Design review of a nanobody against a C-type lysozyme inhibitor domain

The target was a C-type lysozyme inhibitor domain-containing protein from Alphaproteobacteria: MRTPEIRSLFQNALLLAAASYLLAGCDELTRFTQERYECGNNPNGLVEIDFREFKKGSEAAVTFTDETIKMPIIESSDERFTLASQGLIVRVDRGSGTIRLTRGTSYRNVKCKKSKFRM

The starting nanobody was: QVQLVESGGGLVQAGGSLRLSCAASGSTFSLYSMGWYRQAPGKQRDFLAVITSDGITSYADSVKGRFTISRDNAKNTAYLQMNSLKVEDTAVYYCAASSPSSGSKEYWGQGTQVTVSS

Predicted structure:
């Protein structure tokens, strides 16, 4: 067996393994993103919604002028989050940053700025 | 434009159950969010439960686990199933309806009395 060909095979295998390892690492970094919706001045007092986890059953922090409420995510998709707790329903359009806020049967839309973060 | 009529109220012993109905007429029911409220004498009206047109629900903490809101779009009717009733649940119960297209306008029923005796 010629030494250059064996060395080349091992070098190619190490490069492929290293590339695979780097891609897996990059995938893990992108999976730790945070989404925050910062709301401007609005009559409903909604200040911010902060998603640190995106899966159904996790909680998001919903901040109003006078309090922050932890609300469970009951629907999660690429297009939308839905939160529901304590007579409040919050529907987040992830594309536009529009928040549909329902308090009991009262309905409001709030336009918020979406930001994405990496840990 | 939307008319709401509650029914199913009455006298029930503590620990009992009651199902309220809210029949809607005059508009497209399937587009509305439906809610239940109650008001005891001398008190402010309290929110109990809401169901969106697509079936998302939310409850006041005071009734969560005991009360269940539901809807039947084919019958243009919303329901409130009330279990494990307490004397403190005695009130006039109102249904309400709203939609995103109506802005903040809400439609209200006349109310139905629920009395829970010990």
């Amino acid at each position: 067996m010629r030494t250059p060909e064996i060395r080349s095979l091992f070098q190619n295998a190490l490069l492929l393994a290293a590339a695979s390892y780097l891609l897996a690492g990059c995938d893990e970094l992108t999976r730790f993103t945070q989404e925050r919706y910062e709301c401007g001045n609005n009559p409903n007092g909604l200040v911010e919604i902060d998603f640190r986890e995106f899966k159904k059953g996790s909680e998001a922090a919903v901040t109003f002028t006078d309090e922050t409420i932890k609300m469970p995510i009951i629907e999660s998709s690429d297009e939308r989050f839905t939160l529901a707790s304590q007579g409040l329903i919050v529907r987040v359009d992830r594309g536009s940053g529009t928040i549909r806020l329902t308090r009991g049967t009262s309905y409001r839309n709030v336009k918020c700025k979406k930001s994405k973060f990496r840990m | 434009q939307v008319q709401l009529v509650e029914s199913g109220g009455g006298l029930v012993q503590a620990g009992g159950s009651l199902r309220l109905s809210c029949a809607a007429s005059g508009s497209t029911f399937s587009l509305y969010s439906m809610g239940w409220y109650r008001q005891a004498p001398g008190k402010q009206r309290d929110f109990l439960a809401v169901i969106t047109s697509d079936g998302i629900t939310s409850y006041a903490d005071s009734v969560k686990g005991r009360f269940t809101i539901s809807r039947d779009n084919a019958k243009n009717t919303a329901y409130l199933q009330m279990n494990s009733l307490k004397v403190e649940d005695t009130a006039v119960y109102y249904c309400a309806a709203s939609s995103p297209s109506s802005g903040s306008k809400e439609y209200w029923g006349q109310g139905t009395q629920v009395t829970v005796s010990s």

The site comprised several target strands, carrying Ile74, Ile89, Arg91 and Tyr107, and the loops at Gln86–Gly87 and Gly104–Thr105. The nanobody's CDR2 lay around Gly87 and Ile89, its CDR3 ran along Thr105 to Tyr107, and its framework residues Tyr37 and Phe47 met the loops. Numbering is sequential along each chain and follows no antibody scheme. All structures and binding changes were computed from predicted interfaces, and none was measured. Each design was compared with its template, the best design up to that point.

1. Glycine was put in place of Thr52, a CDR2 residue that grazed target Ile89 and Arg91. As modeled, the mutation appeared to impair binding severely, and it was not retained. No reliable complex emerged. Removing the side chain may have left a gap over Ile89 or made CDR2 too flexible.

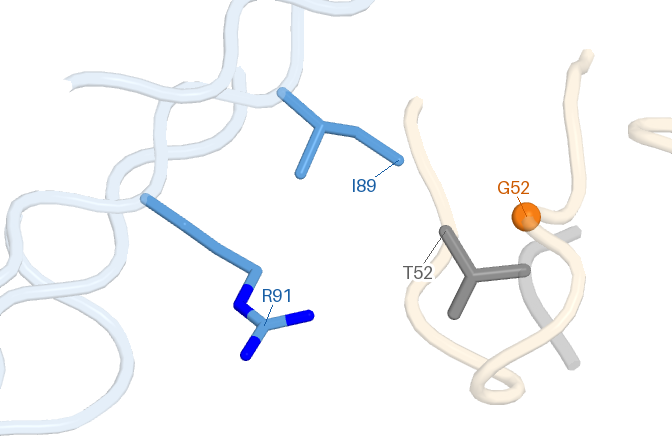
Glycine in place of binder Thr52 near target Ile89 and Arg91, with the old residue gray, the new one orange and the target's residues blue. Here and below, any dashes link polar atoms that lie close in one sampled model; the text follows the consensus of the predictions, so the two can differ.

2. Valine went in place of Thr52, beside target Ile89 and Arg91, and proline in place of CDR3 Gly103, which brushed target Tyr107. The variant showed improved predicted binding and became the template. Val52 made only light contact, now also with Thr102, while Pro103 rested against Tyr107 and formed a backbone hydrogen bond with it. Binder Ser104 also gained contact with target Arg108. Proline may have steadied the loop and valine may have suited the nonpolar Ile89, but their contributions were not separated.

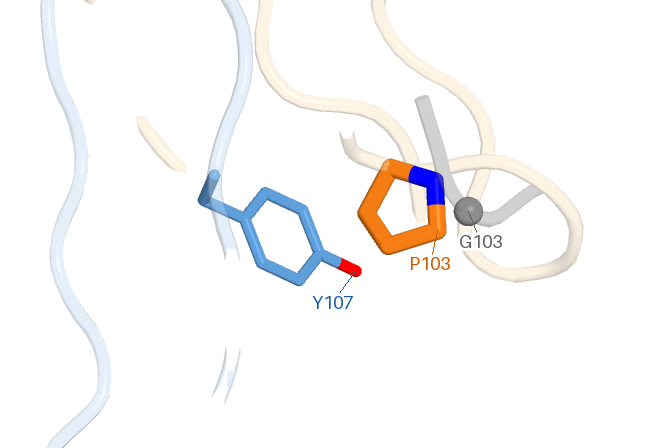
Proline in place of binder Gly103, with target Tyr107.

3. Aspartate was put in place of Ser58, a CDR2 residue that hydrogen-bonded to the backbone of target Gly87 and Leu88 and lay against Gly87 and Ile89. This one was dropped, being predicted to bind far worse. The model could not place it with confidence. A larger, charged group probably fitted poorly where the serine hydroxyl had tucked against the target backbone.

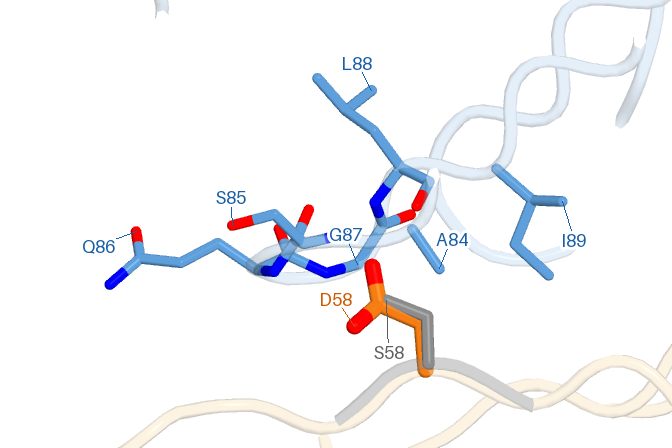
Aspartate in place of binder Ser58, laid onto the template's pose beside target Ala84 to Ile89.

4. In CDR3, isoleucine went in place of Ser104, which touched target Arg108, and aspartate in place of Glu106, which hydrogen-bonded to the backbone of target Thr105 and Ser106. With these mutations, binding was expected to be comparable, and the template stood. Ile104 still touched Arg108, while the shorter Asp106 bonded to Ser106 and no longer reached Thr105. This edge of the interface seemed tolerant, although opposing effects could have cancelled.

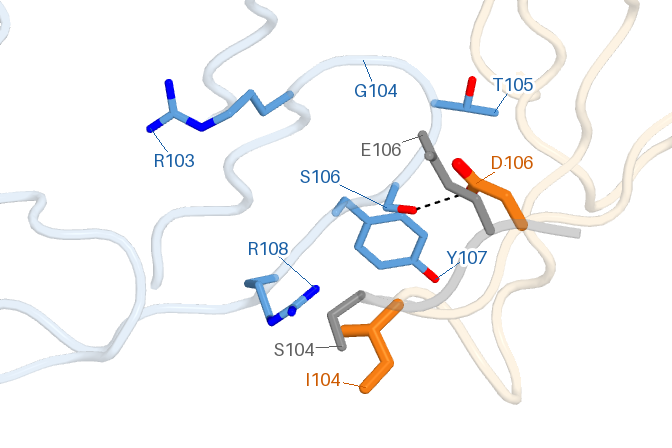
Isoleucine in place of binder Ser104 and aspartate in place of Glu106, with target Arg103 to Arg108.

5. Aspartate was put in place of both Ser58, the partner of the target's Gly87–Leu88 backbone, and Ser104, next to target Arg108. In the model, the pair appeared to weaken binding greatly, and neither was kept. Asp104 formed a salt bridge with Arg108. Asp58 bonded to the backbone of Gln86 and Gly87 but lost Leu88, and binder Pro103 lost its backbone bond to Tyr107. Given design 3, Asp58 was the likelier cause, and the new salt bridge did not make up for it.

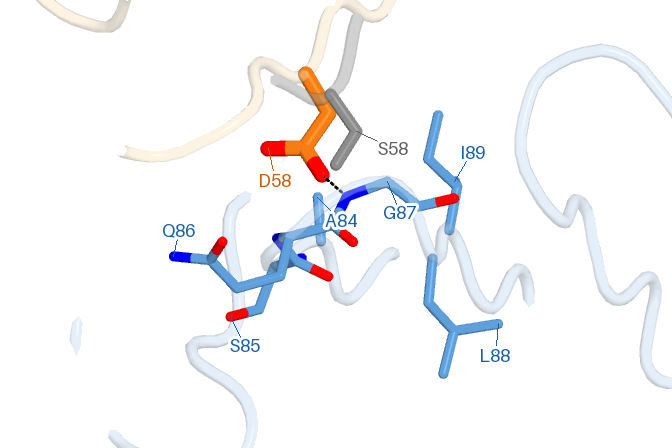
Aspartate in place of binder Ser58, with target Ala84 to Ile89.

6. Phenylalanine went in place of Ser58, at target Gly87 and Leu88, and isoleucine in place of Pro103, which lay on target Tyr107. The variant showed sharply reduced computed binding and was set aside. Its position on the target was uncertain. An aromatic ring probably crowded the space that serine had occupied, though losing the proline may also have mattered.

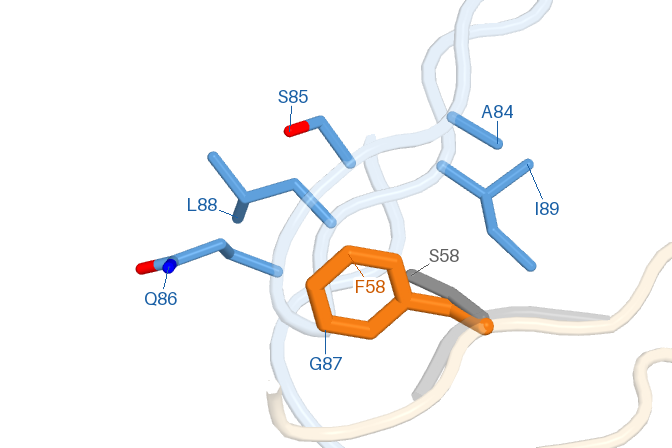
Phenylalanine in place of binder Ser58, laid onto the template's pose beside target Ala84 to Ile89.

7. Tyrosine was put in place of Ser58, against the target's Gly87 loop, and arginine in place of Ser104, against target Arg108. The variant was discarded, with far worse predicted binding and no dependable structure. Tyrosine presumably carried its hydroxyl too far out to stand in for serine, and the new arginine may have been repelled by Arg108.

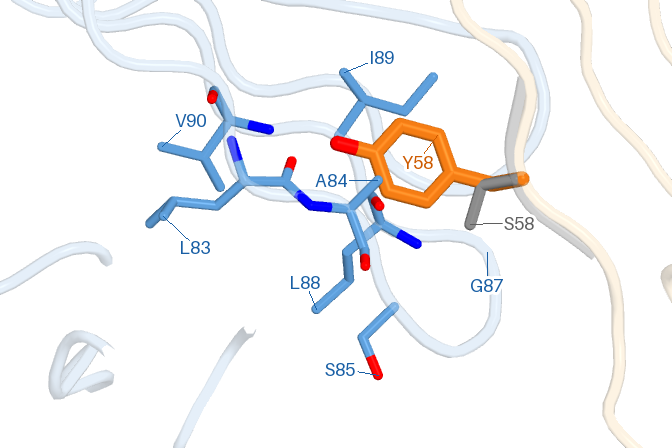
Tyrosine in place of binder Ser58, laid onto the template's pose near target Ala84, Gly87, Leu88 and Ile89.

8. Isoleucine went in place of Val52, which only skimmed target Ile89, Arg91 and Thr102. With this mutation, binding was expected to be better, and the design became the template. Ile52 settled against Ile89. The extra carbon probably closed a small gap between nonpolar surfaces while preserving valine's branched shape.

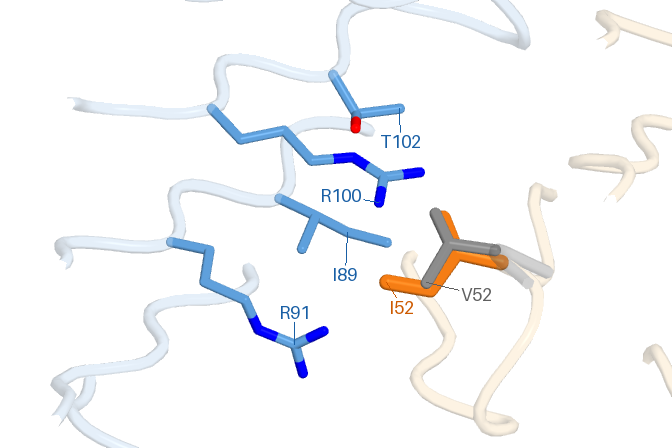
Isoleucine in place of binder Val52, with target Ile89, Arg91, Arg100 and Thr102.

9. Proline was put in place of Ser58, which still bonded to the backbone of target Gly87 and Leu88. The modeled mutation appeared to damage binding heavily and was not carried forward. No convincing arrangement of the complex was found. Proline has neither a hydroxyl nor a backbone NH, and its ring may have distorted this stretch of CDR2.

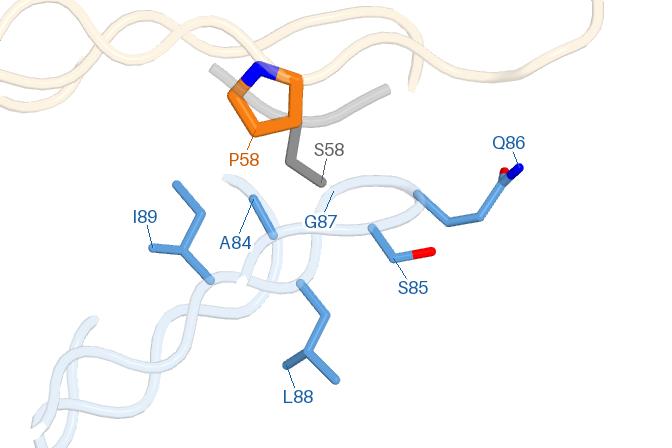
Proline in place of binder Ser58, with target Ala84 to Ile89.

10. Glutamate went in place of Ile52, which pressed on target Ile89, and phenylalanine in place of CDR2 Tyr59, whose backbone bonded to that of target Gly87. The variant showed greatly reduced predicted binding, leaving the template unchanged. Its contacts could not be assigned reliably. Because phenylalanine could in principle make the same backbone bond, the more plausible cause was a charge set against the nonpolar Ile89, but neither mutation was tried alone.

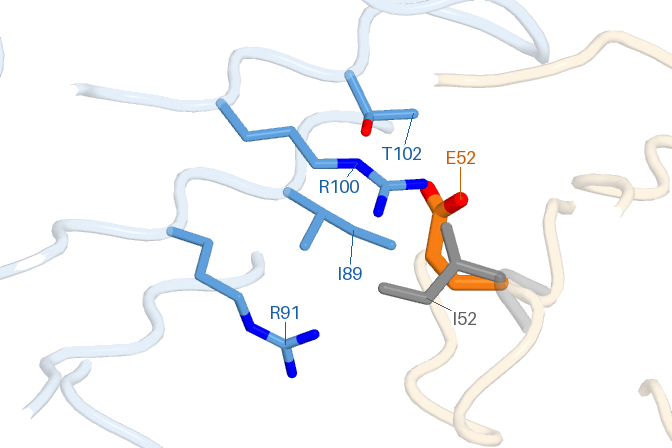
Glutamate in place of binder Ile52, laid onto the template's pose near target Ile89, Arg91, Arg100 and Thr102.

11. Asparagine was put in place of Val50, a CDR2 residue nestled against target Ile89 and Gly104. It was dropped, as computed binding was far worse. The model settled on no trustworthy complex. An amide in this nonpolar contact would probably have had to shed water without finding good hydrogen-bond partners.

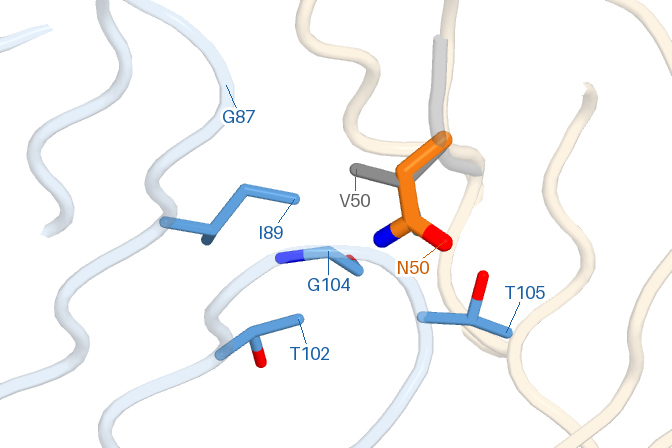
Asparagine in place of binder Val50, laid onto the template's pose near target Ile89, Gly104 and Thr105.

12. Leucine went in place of Ser58, the hydrogen-bond partner of target Gly87 and Leu88. With that change, binding was expected to be much poorer, so serine stayed. Leu58 touched Ala84, Ser85 and Gly87 to Ile89 but made no hydrogen bonds. Binder Tyr59 lost its backbone bond to Gly87, and binder Ile56 lost contact with Ile89. The added bulk seemed to have disturbed the close fit of CDR2.

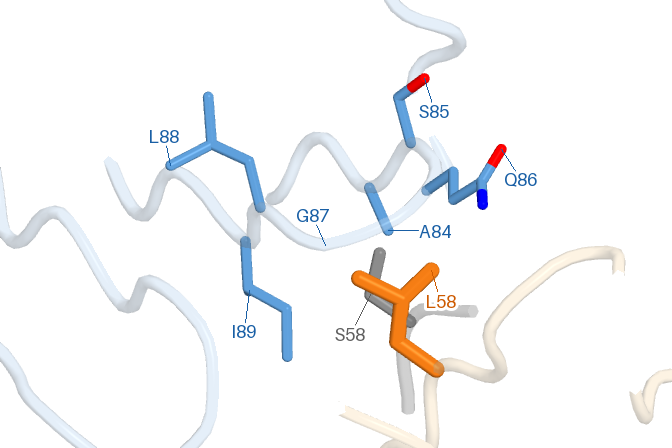
Leucine in place of binder Ser58, with target Ala84 to Ile89.

13. Phenylalanine was put in place of Ala97, a CDR3 residue in marginal contact with target Thr105. As modeled, it appeared to leave binding about the same and was not adopted. Phe97 likewise only grazed Thr105, and neighboring Ala96 lost its contact there. The ring probably pointed away from the target.

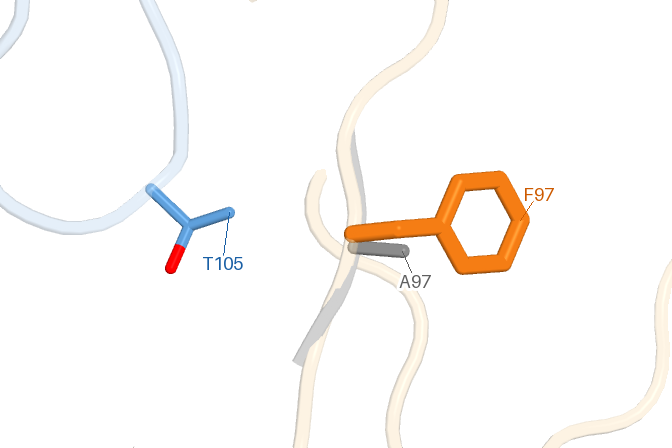
Phenylalanine in place of binder Ala97, with target Thr105.

14. Valine went in place of CDR2 Thr57, which brushed target Ala84 and Ile89, and lysine in place of Ser58, at the Gly87–Leu88 backbone. The variant showed much lower predicted binding and was not kept. It gave no reliable binding geometry. The earlier results at position 58 suggested that the long, charged lysine was responsible, while the effect of Val57 remained unknown.

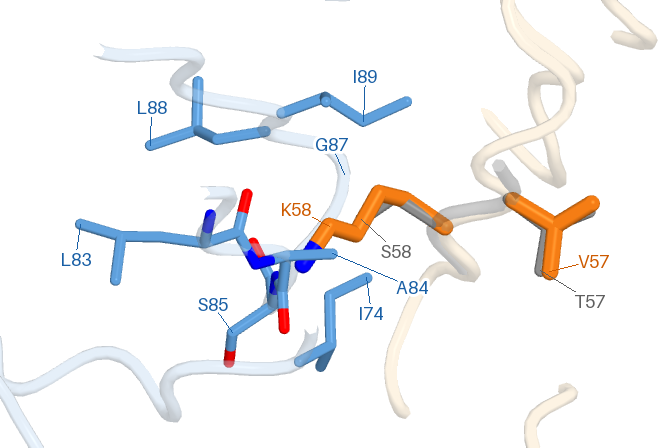
Valine in place of binder Thr57 and lysine in place of Ser58, laid onto the template's pose near target Ala84, Gly87, Leu88 and Ile89.

15. Asparagine was put in place of Ser58, which bonded to target Gly87 and Leu88 and touched Ile89. The variant was rejected, with binding predicted to be far worse. Asn58 kept the packing and the bond to Leu88, but both it and binder Tyr59 lost their hydrogen bonds to Gly87. Even a modestly larger, neutral polar side chain apparently upset the pairing with this loop.

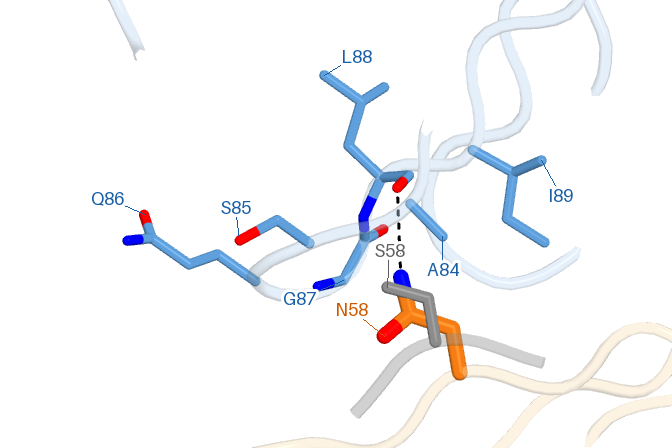
Asparagine in place of binder Ser58, with target Ala84 to Ile89.

16. Threonine, the starting residue, went in place of Ile52, which lay against target Ile89. With this reversal, binding was expected to be much poorer, and isoleucine remained. Thr52 made only glancing contact with Ile89 and Arg91, and binder Ser33 lost contact with target Thr105. Since Pro103 was still present, the comparison isolated position 52, where nonpolar reach toward Ile89 seemed to be what counted.

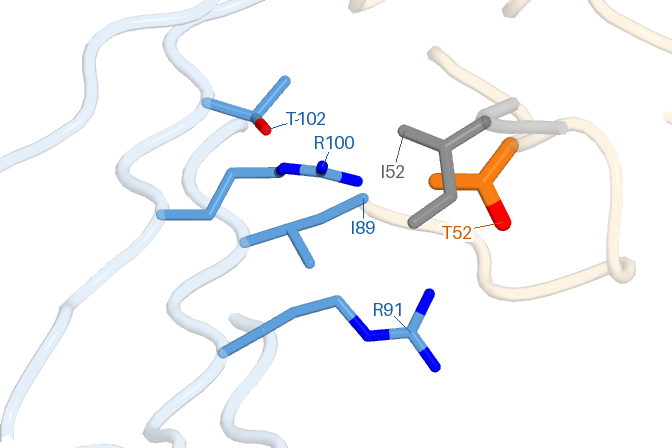
Threonine in place of binder Ile52, with target Ile89, Arg91, Arg100 and Thr102.

17. Isoleucine was put in place of both CDR1 Ser33, which touched target Thr105, and CDR2 Asp54, which formed a salt bridge with target Arg91 close to the like-charged Glu75. The modeled pair appeared to impair binding, and the template stood. Ile33 spread over Thr102, Thr105 and Tyr107, while Ile54 merely leaned on Arg91. Losing the salt bridge may have outweighed the extra packing and any relief of repulsion, but CDR3 contacts also shifted and the mutations were not separated.

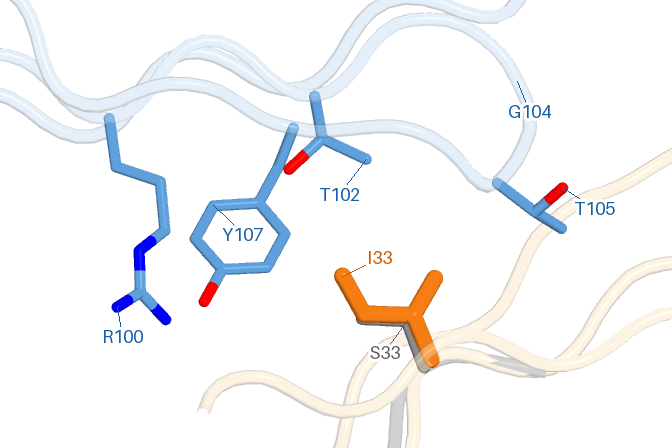
Isoleucine in place of binder Ser33, near target Thr102, Thr105 and Tyr107.

18. Alanine went in place of Ile56, a CDR2 residue covering target Ile74, Glu75 and Ile89. The variant showed reduced predicted binding and was not retained. Ala56 scarcely reached Ile74, Ile89 and Arg91. Binder Asp54 gained a salt bridge with target Arg80, but this apparently did not repay the lost hydrophobic contact.

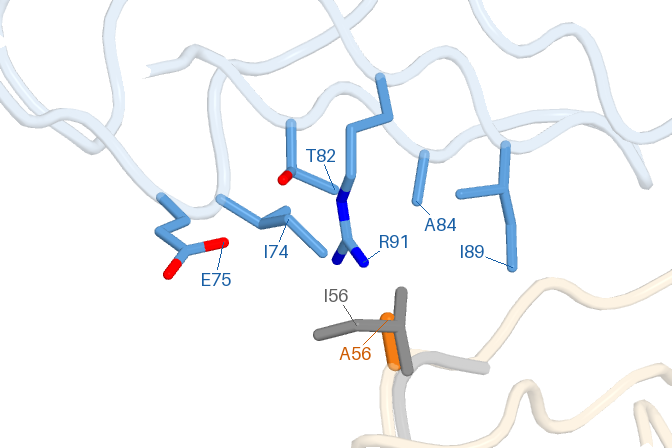
Alanine in place of binder Ile56, near target Ile74, Glu75, Ile89 and Arg91.

The best overall was design 8, with isoleucine in place of Thr52 and proline in place of Gly103. It had a confidently modeled interface and was predicted to bind far better than the starting nanobody.

Its sequence was: QVQLVESGGGLVQAGGSLRLSCAASGSTFSLYSMGWYRQAPGKQRDFLAVIISDGITSYADSVKGRFTISRDNAKNTAYLQMNSLKVEDTAVYYCAASSPSSPSKEYWGQGTQVTVSS

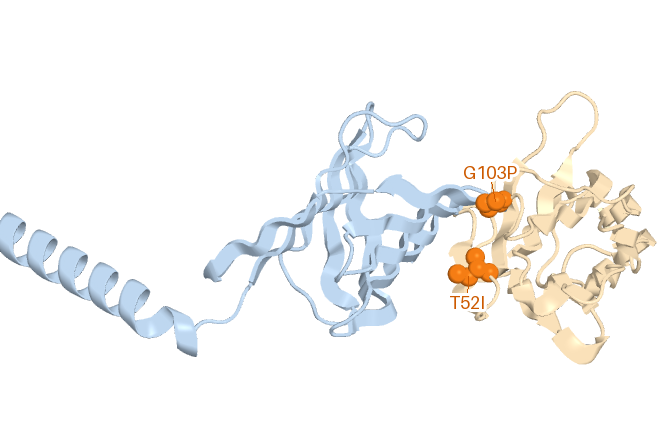
The whole final complex, with the target pale blue, the binder pale orange and the side chains of binder Ile52 and Pro103 as orange spheres.

The predictions favored a binder that covered target Ile89 and Ile74 with branched, nonpolar side chains, supplied here by Val50, Ile52 and Ile56. Smaller or more polar replacements at those positions all fared worse. They also favored serine at binder position 58, small enough to bond to the Gly87–Leu88 backbone while Tyr59 paired with Gly87. Every design with a larger side chain or proline there was predicted to bind far worse.

With less certainty, the predictions supported binder Pro103 against target Tyr107 and binder Asp54 opposite target Arg91, since both positions were changed only in combination. Framework Tyr37 and Phe47 met the target loops in both the starting and final designs but were never varied. The mutations at binder positions 97, 104 and 106 brought no evident gain. The main thing to avoid was adding bulk or charge at the expense of CDR2's nonpolar packing and its hydrogen bonds to the target backbone.